The target was a putative metal-dependent phosphoesterase of the PHP family, from Bacillota.

Target sequence: MTAERGGADLHTHTTASDGTVTPRERIRMAREAELEFVGITDHDTLAGLPAAREAAREAGVVLVPGVELSTDVDLGSRRVGVHILGYWVDEAAEPLVQLLARRRASREQRLARMLQRLAEAGIVLDEERIRAMAQGGAIGRPHVARALVEAGVVATVAEAFERYLTPGKPGYVPRAPLAPEEAIAAIRAAGGVPVLAHPGLLPSRLQGLWPAWKRMGLAGVEVYHSKHSPGQAADFLARARELDLVPTGGSDCHGPQPGQPALMGRVRVPREWVERLAARAADPEHTL

Starting minibinder: MTADERFAALKAAGDAGDEAELERLAEQLRERGDESLVFRLFRRAVESDPSKLPHQAAFDSVLETPFHEDGMDVNYLVYQLIQAFR

Folding the sequences together gives this model.
Amino acid sequence: MTAERGGADLHTHTTASDGTVTPRERIRMAREAELEFVGITDHDTLAGLPAAREAAREAGVVLVPGVELSTDVDLGSRRVGVHILGYWVDEAAEPLVQLLARRRASREQRLARMLQRLAEAGIVLDEERIRAMAQGGAIGRPHVARALVEAGVVATVAEAFERYLTPGKPGYVPRAPLAPEEAIAAIRAAGGVPVLAHPGLLPSRLQGLWPAWKRMGLAGVEVYHSKHSPGQAADFLARARELDLVPTGGSDCHGPQPGQPALMGRVRVPREWVERLAARAADPEHTL
Amino acid sequence: MTADERFAALKAAGDAGDEAELERLAEQLRERGDESLVFRLFRRAVESDPSKLPHQAAFDSVLETPFHEDGMDVNYLVYQLIQAFR
Repeated sequence: MTAERGGADLHTHTTASDGTVTPRERIRMAREAELEFVGITDHDTLAGLPAAREAAREAGVVLVPGVELSTDVDLGSRRVGVHILGYWVDEAAEPLVQLLARRRASREQRLARMLQRLAEAGIVLDEERIRAMAQGGAIGRPHVARALVEAGVVATVAEAFERYLTPGKPGYVPRAPLAPEEAIAAIRAAGGVPVLAHPGLLPSRLQGLWPAWKRMGLAGVEVYHSKHSPGQAADFLARARELDLVPTGGSDCHGPQPGQPALMGRVRVPREWVERLAARAADPEHTL
Repeated sequence: MTADERFAALKAAGDAGDEAELERLAEQLRERGDESLVFRLFRRAVESDPSKLPHQAAFDSVLETPFHEDGMDVNYLVYQLIQAFR
């Protein structure tokens, strides 16, 4: 990858989901890294986009508005988490809004069941405290893990997962499934561009599903990512060409975090790839 | 393959600098999708070799990020485990 100053980092997170900096701060970091384009792709929410849009206009950075949808592939005996990025969605489109609302409701139901199972095992946790930890965001196992630490049941979050919150353990409740095809359809119904996130973190046999996802509307695949090797990137680039998928890339920056500097700007892709991606939107003239 | 056998294989591959073998072992763990196994392997790695303690912070940050869990499975944890053997 020949990186110029400029280019794009199409995959970042903010405090709208699980990043450590606000959308405004993420845009400032993108400007400081001399990126021309930055994607804000928070998990299962569009909430960071208004502030990011304002900050991008002020800083002279082009925002690529997005979302990262959490999905699962069912392999029979197990499920594999697969993330689908969506770019330039109509943020009010009913199919996408309803999908996001359904996912929020599923998280609420899951929390209630986790607390019930822990109570059956003799561990009673304070649901209001757990909800306060999430601060209005998505609730999940990490919040229950912190509650277990605060209650003195375990010494660390890792111990909470190992003893209580992984499959087969007393507090584990599986997530309600969402298929990648449903996410792709919702993004497309919103006029957006669906992209497969970080395939290098998936079992390689899932590449067999890429042709079907392309037929369902998948438009791109993340070739460059902070956790991809050069060999993986080469393979994904070749596969993207075979299937006529736009190659993309991003750092997946969530930081900075203690002991972990921010990844912003460590992965850059050329402007041409952003332009090709935008051309796949329902209304390309309202993308860039 | 038992947890003991997997640990030994990871250690041997890491000690040898055998990136291809580490990638093969990572692929097996992702195919299996057993979070509990990944936690046990990681705990053993740090307990057996205190020089791996700096990897604990990266592993913990995956677990403590409030939102990753909601679409994440074993995938990121396997990545962090493999880093501990590199």

All structures and binding effects were computed rather than measured.

The first design carried R30V+D70E. Binder R30, in helix 2, had hydrogen-bonded to the backbone of target L201, while loop residue D70 had formed salt bridges with target R107 and R175. Predicted binding was greatly reduced. V30 lost the L201 bond, and E70 lay against R175 without either bridge. The two effects could not be separated.

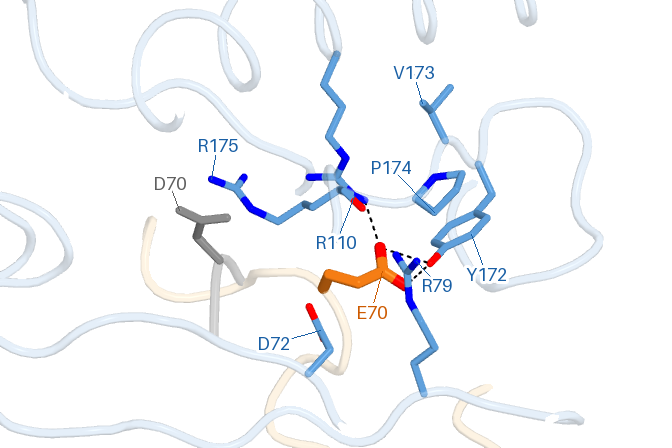
D70E near target R110 and R175, with the old side chain overlaid in gray, the new one in orange and target residues in blue. In every panel, a dashed line is a polar contact in that particular model; only those that persist from model to model count as bonds in the text.

R30N+D73G replaced the same arginine along with D73, which sat in helix 5 and grazed target residues R79 to G81. The calculation disfavored this design. N30 bonded to target R78 through its backbone but reached neither L201 nor P203, and G73 made no lasting contact. Asparagine may have been too short, although glycine could also have loosened the helix.

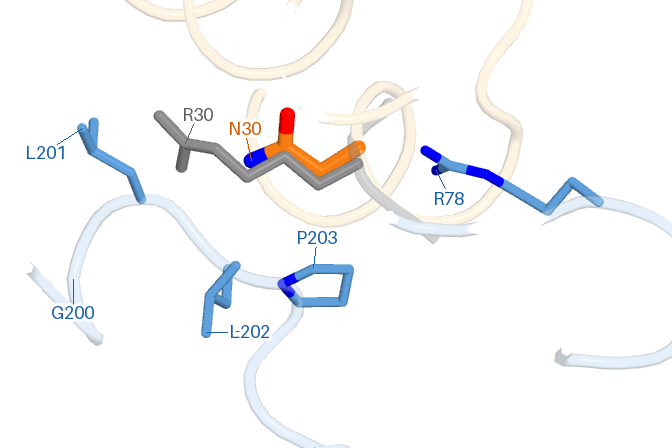
R30N with target R78, L201 and P203.

D70P alone removed the carboxylate that paired with target R107 and R175. Predicted binding was essentially unchanged. Proline only brushed target R110, R141 and Y172, suggesting that those salt bridges were dispensable.

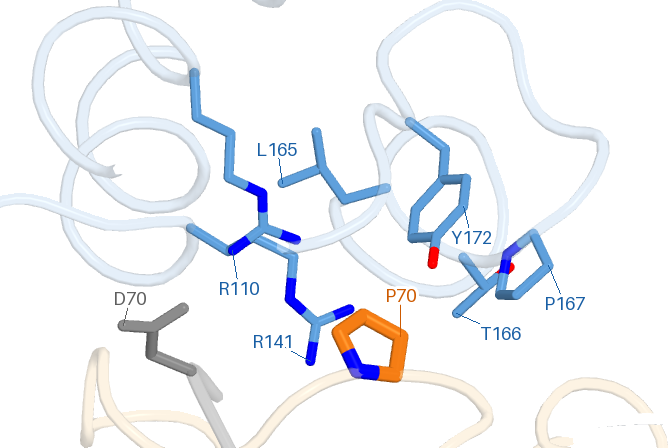
D70P overlaid near target R110, R141 and Y172.

F67G removed a loop aromatic that had rested against target S17, D18, H43, D44, R107 and A138. Predicted binding improved, and this design replaced the start as the running best. The G67 backbone hydrogen-bonded to D18. This largely polar patch probably suited a backbone bond better than a bulky hydrophobic ring.

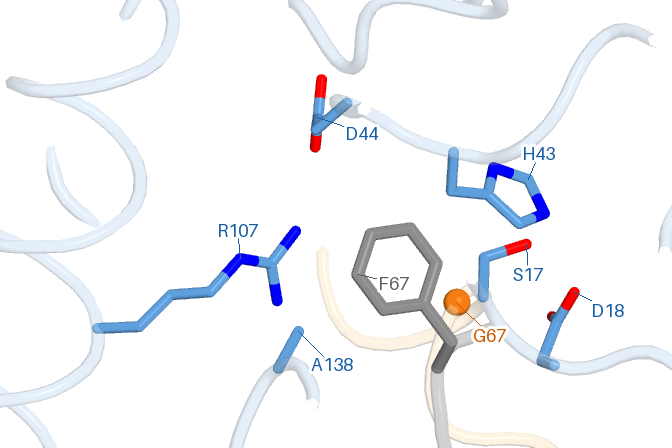
F67G with target D18, H43, D44 and R107.

F39M+T65H was built on that background. F39, in helix 3, had covered target A158, F161, E162 and T166, and loop residue T65 had touched target D18. The calculation showed no clear preference, so neither mutation was kept. M39 lost T166, while H65 hydrogen-bonded to target Q257 and the D18 backbone. Gains and losses may have cancelled.

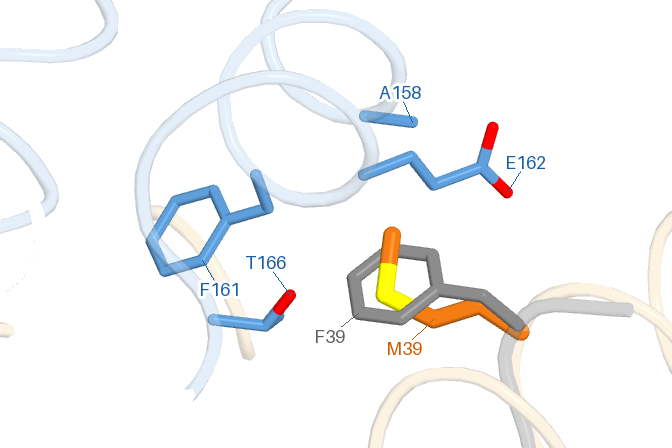
F39M with target A158, F161, E162 and T166.

In E35D+E64P, the first glutamate (helix 3) had formed a salt bridge with target R141, and the second (helix 4) had leaned on target V157. By the model, this design was much less likely to bind. D35 retained the bridge, but P64 left V157, and neighboring binder residues S61, L63 and T65 also lost contacts. Proline, which lacks a backbone amide hydrogen, plausibly distorted helix 4, though it was not tested alone.

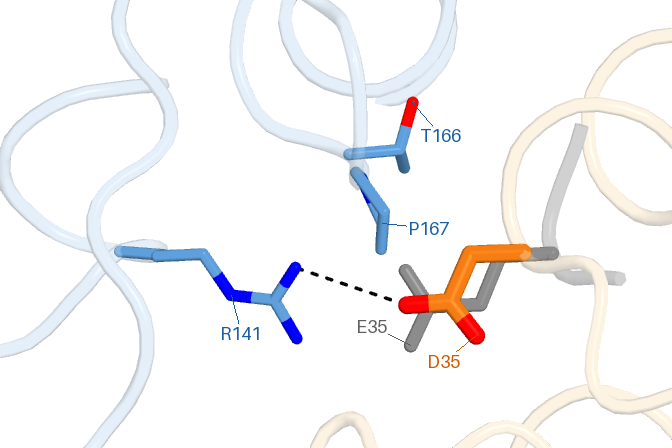
E35D with target R141, T166 and P167.

E64F placed an aromatic ring at the same contact with target V157. Predicted binding was reduced. F64 touched both V157 and R146, but binder L63 lost target A158 and binder P66 lost target H143. The ring may have unsettled the surrounding packing.

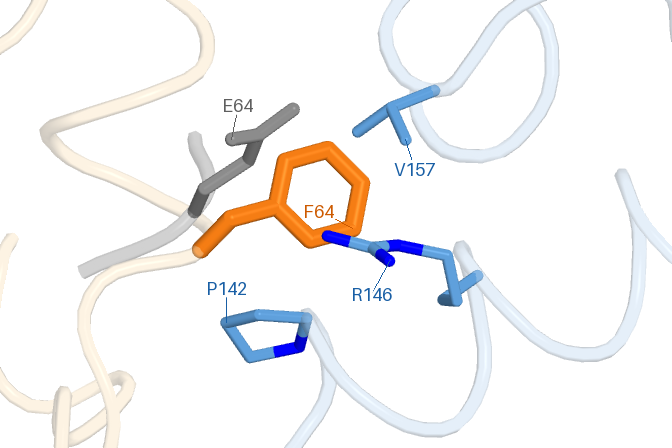
E64F with target P142, R146 and V157.

E27T+D70E changed the loop aspartate facing target R107 and R175, together with a helix 2 glutamate that had touched target P203 and hydrogen-bonded to S204. The pair was strongly disfavored by the calculation. T27 had no persistent partner, while E70 formed salt bridges with target R103 and R107. Losing the S204 bonds was a plausible cost, but the longer acid at position 70 could also have contributed.

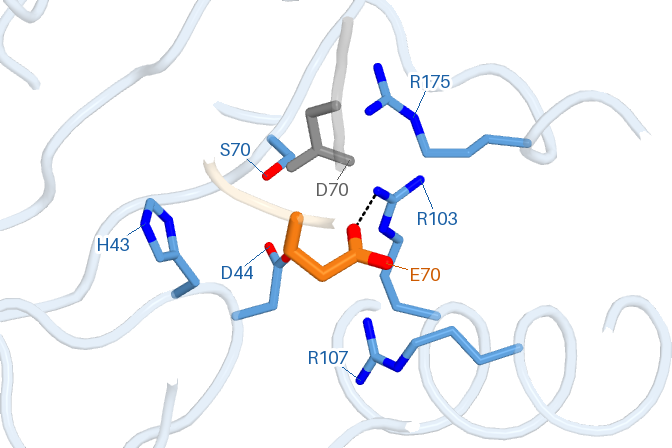
D70E overlaid near target R103, R107 and R175.

E27D+E69D shortened two acids: E27, bonded to target S204, and loop residue E69, which had paired with target R110 and touched G140. The calculation favored this design, and both mutations joined F67G in the running best. D27 preserved the S204 bonds. D69 bridged both R110 and R141, bonded to the R141 backbone and lay against P142. Aspartate may have fitted this basic site better, but E69 had made the same contacts in the starting design, and neither mutation was isolated.

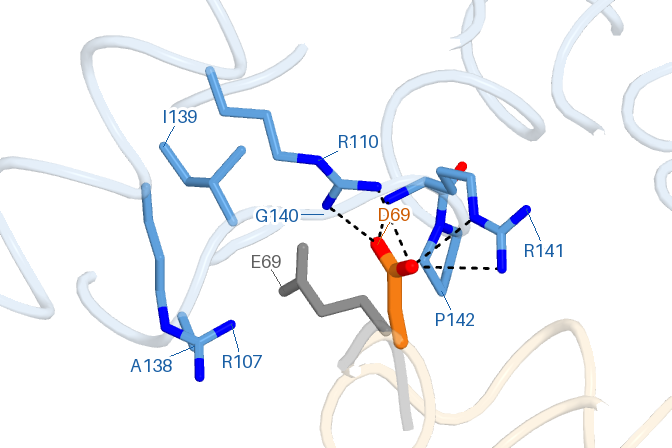
E69D with target R110, G140, R141 and P142.

R30K+N75Y altered residues in helices 2 and 5 that had each hydrogen-bonded to the backbone of target L201. Predicted binding stayed about level, and the running best stood. K30 bonded to the G200 and L201 backbones, suggesting that another long cation could substitute for arginine. Y75 spread over target V80, G81, L201 and L202, perhaps offset by binder M72 losing target G81, H83 and H198.

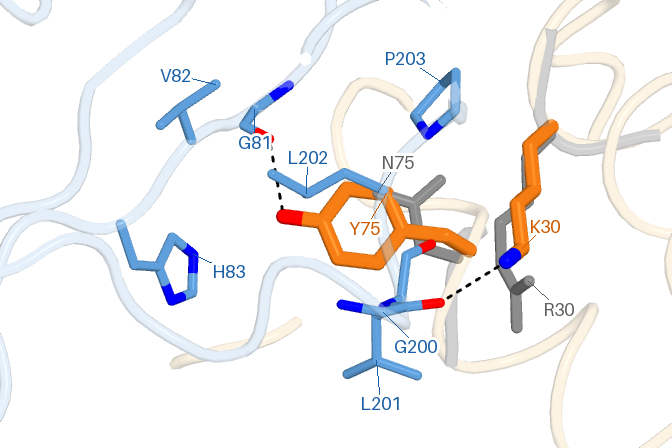
R30K+N75Y with target G81, G200, L201 and L202.

E35T+G71R replaced the helix 3 acid paired with target R141 and a loop glycine that had bonded backbone to backbone with target G81. The model rated the design about as likely to bind, and it was set aside. T35 lost steady contact, whereas R71 kept the backbone bond and added a salt bridge to target D72. That gain may have been balanced by the missing R141 bridge and repulsion from target R79 and R175.

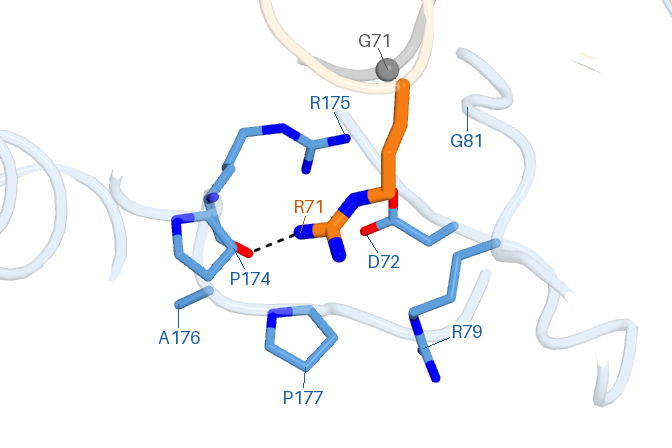
G71R with target D72, R79, G81 and R175.

L63D put a charge in helix 4 where leucine had nestled against target V157, A158 and F161. Predicted binding fell. The binder shifted on the target, and D63 contacted target Q257 instead. The hydrophobic patch probably could not compensate a carboxylate for the loss of surrounding water.

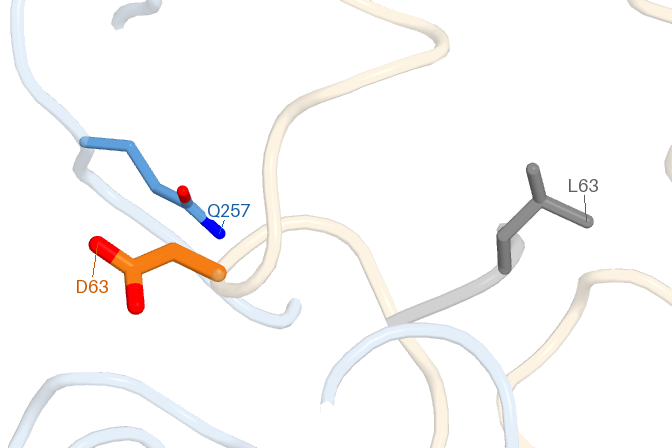
L63D overlaid near target Q257.

E31L+D73L exchanged two acids for leucines. In the running best, E31 of helix 2 had formed a salt bridge with target R205, and D73 with target R141. The model found this design more likely to bind, and it became the running best. L31 settled against target P203 and L73 against target F161. Nonpolar packing apparently outweighed the lost bridges, although either leucine could have been responsible.

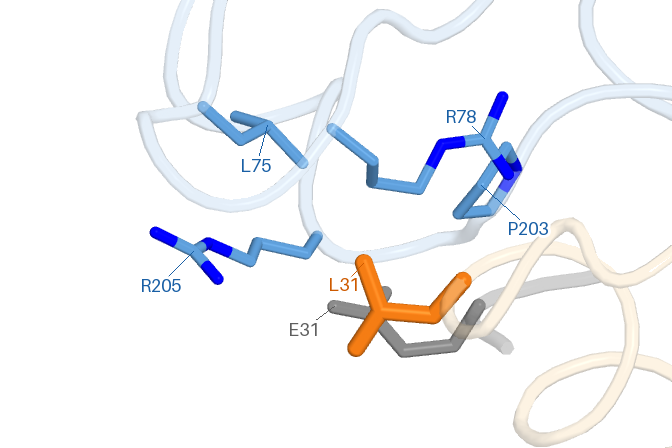
E31L with target L75, R78, P203 and R205.

H68Y+L73V changed a loop histidine that now only skimmed target D18 and H254, and shortened the leucine on target F161. Predicted binding was about the same, so the pair was not adopted. Y68 rested against H254, while V73 no longer reached F161, possibly an even trade.

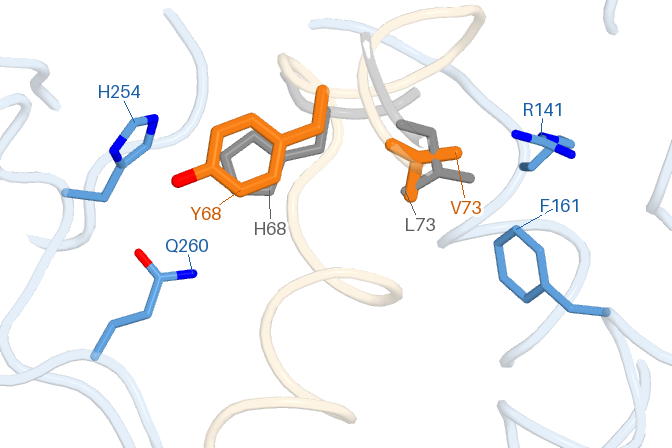
H68Y+L73V with target R141, F161, H254 and Q260.

The best design overall was E27D+E31L+F67G+E69D+D73L, with predicted binding greatly improved over the start and a confidently modelled interface.

Final sequence: MTADERFAALKAAGDAGDEAELERLADQLRLRGDESLVFRLFRRAVESDPSKLPHQAAFDSVLETPGHDDGMLVNYLVYQLIQAFR

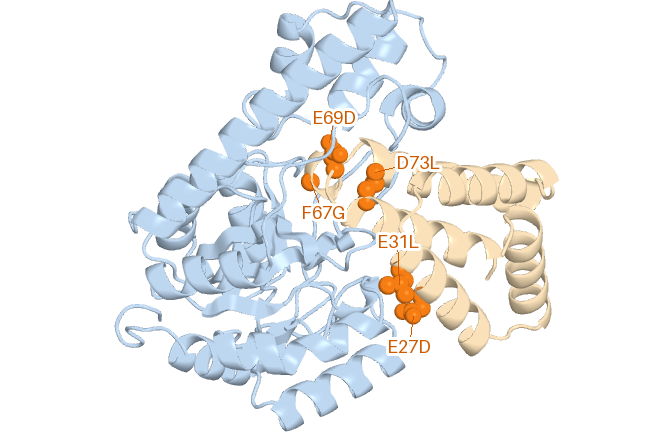
The final complex, with the target in pale blue, the binder in pale orange and the mutated side chains as orange spheres.

The predictions favored a binder combining polar anchors with nonpolar packing. The anchors were an acid at binder position 27 for target S204, a long cation at 30 for the target L201 backbone, glycine at 67 for target D18, and aspartate at 69 for target R110 and R141. Packing came from leucine at binder position 31 on target P203, and from hydrophobic side chains at 39, 63 and 73 around target F161. The evidence was most direct at positions 63 and 67, which were mutated singly.

The calculations argued against a carboxylate at binder position 63 and phenylalanine at 64 or 67. Threonine at 27, valine or asparagine at 30, proline at 64 and glutamate at 70 were also suspect, although they appeared only in paired mutations. Salt bridges from positions 31, 35, 70 and 73 could be given up in some designs without reducing predicted binding.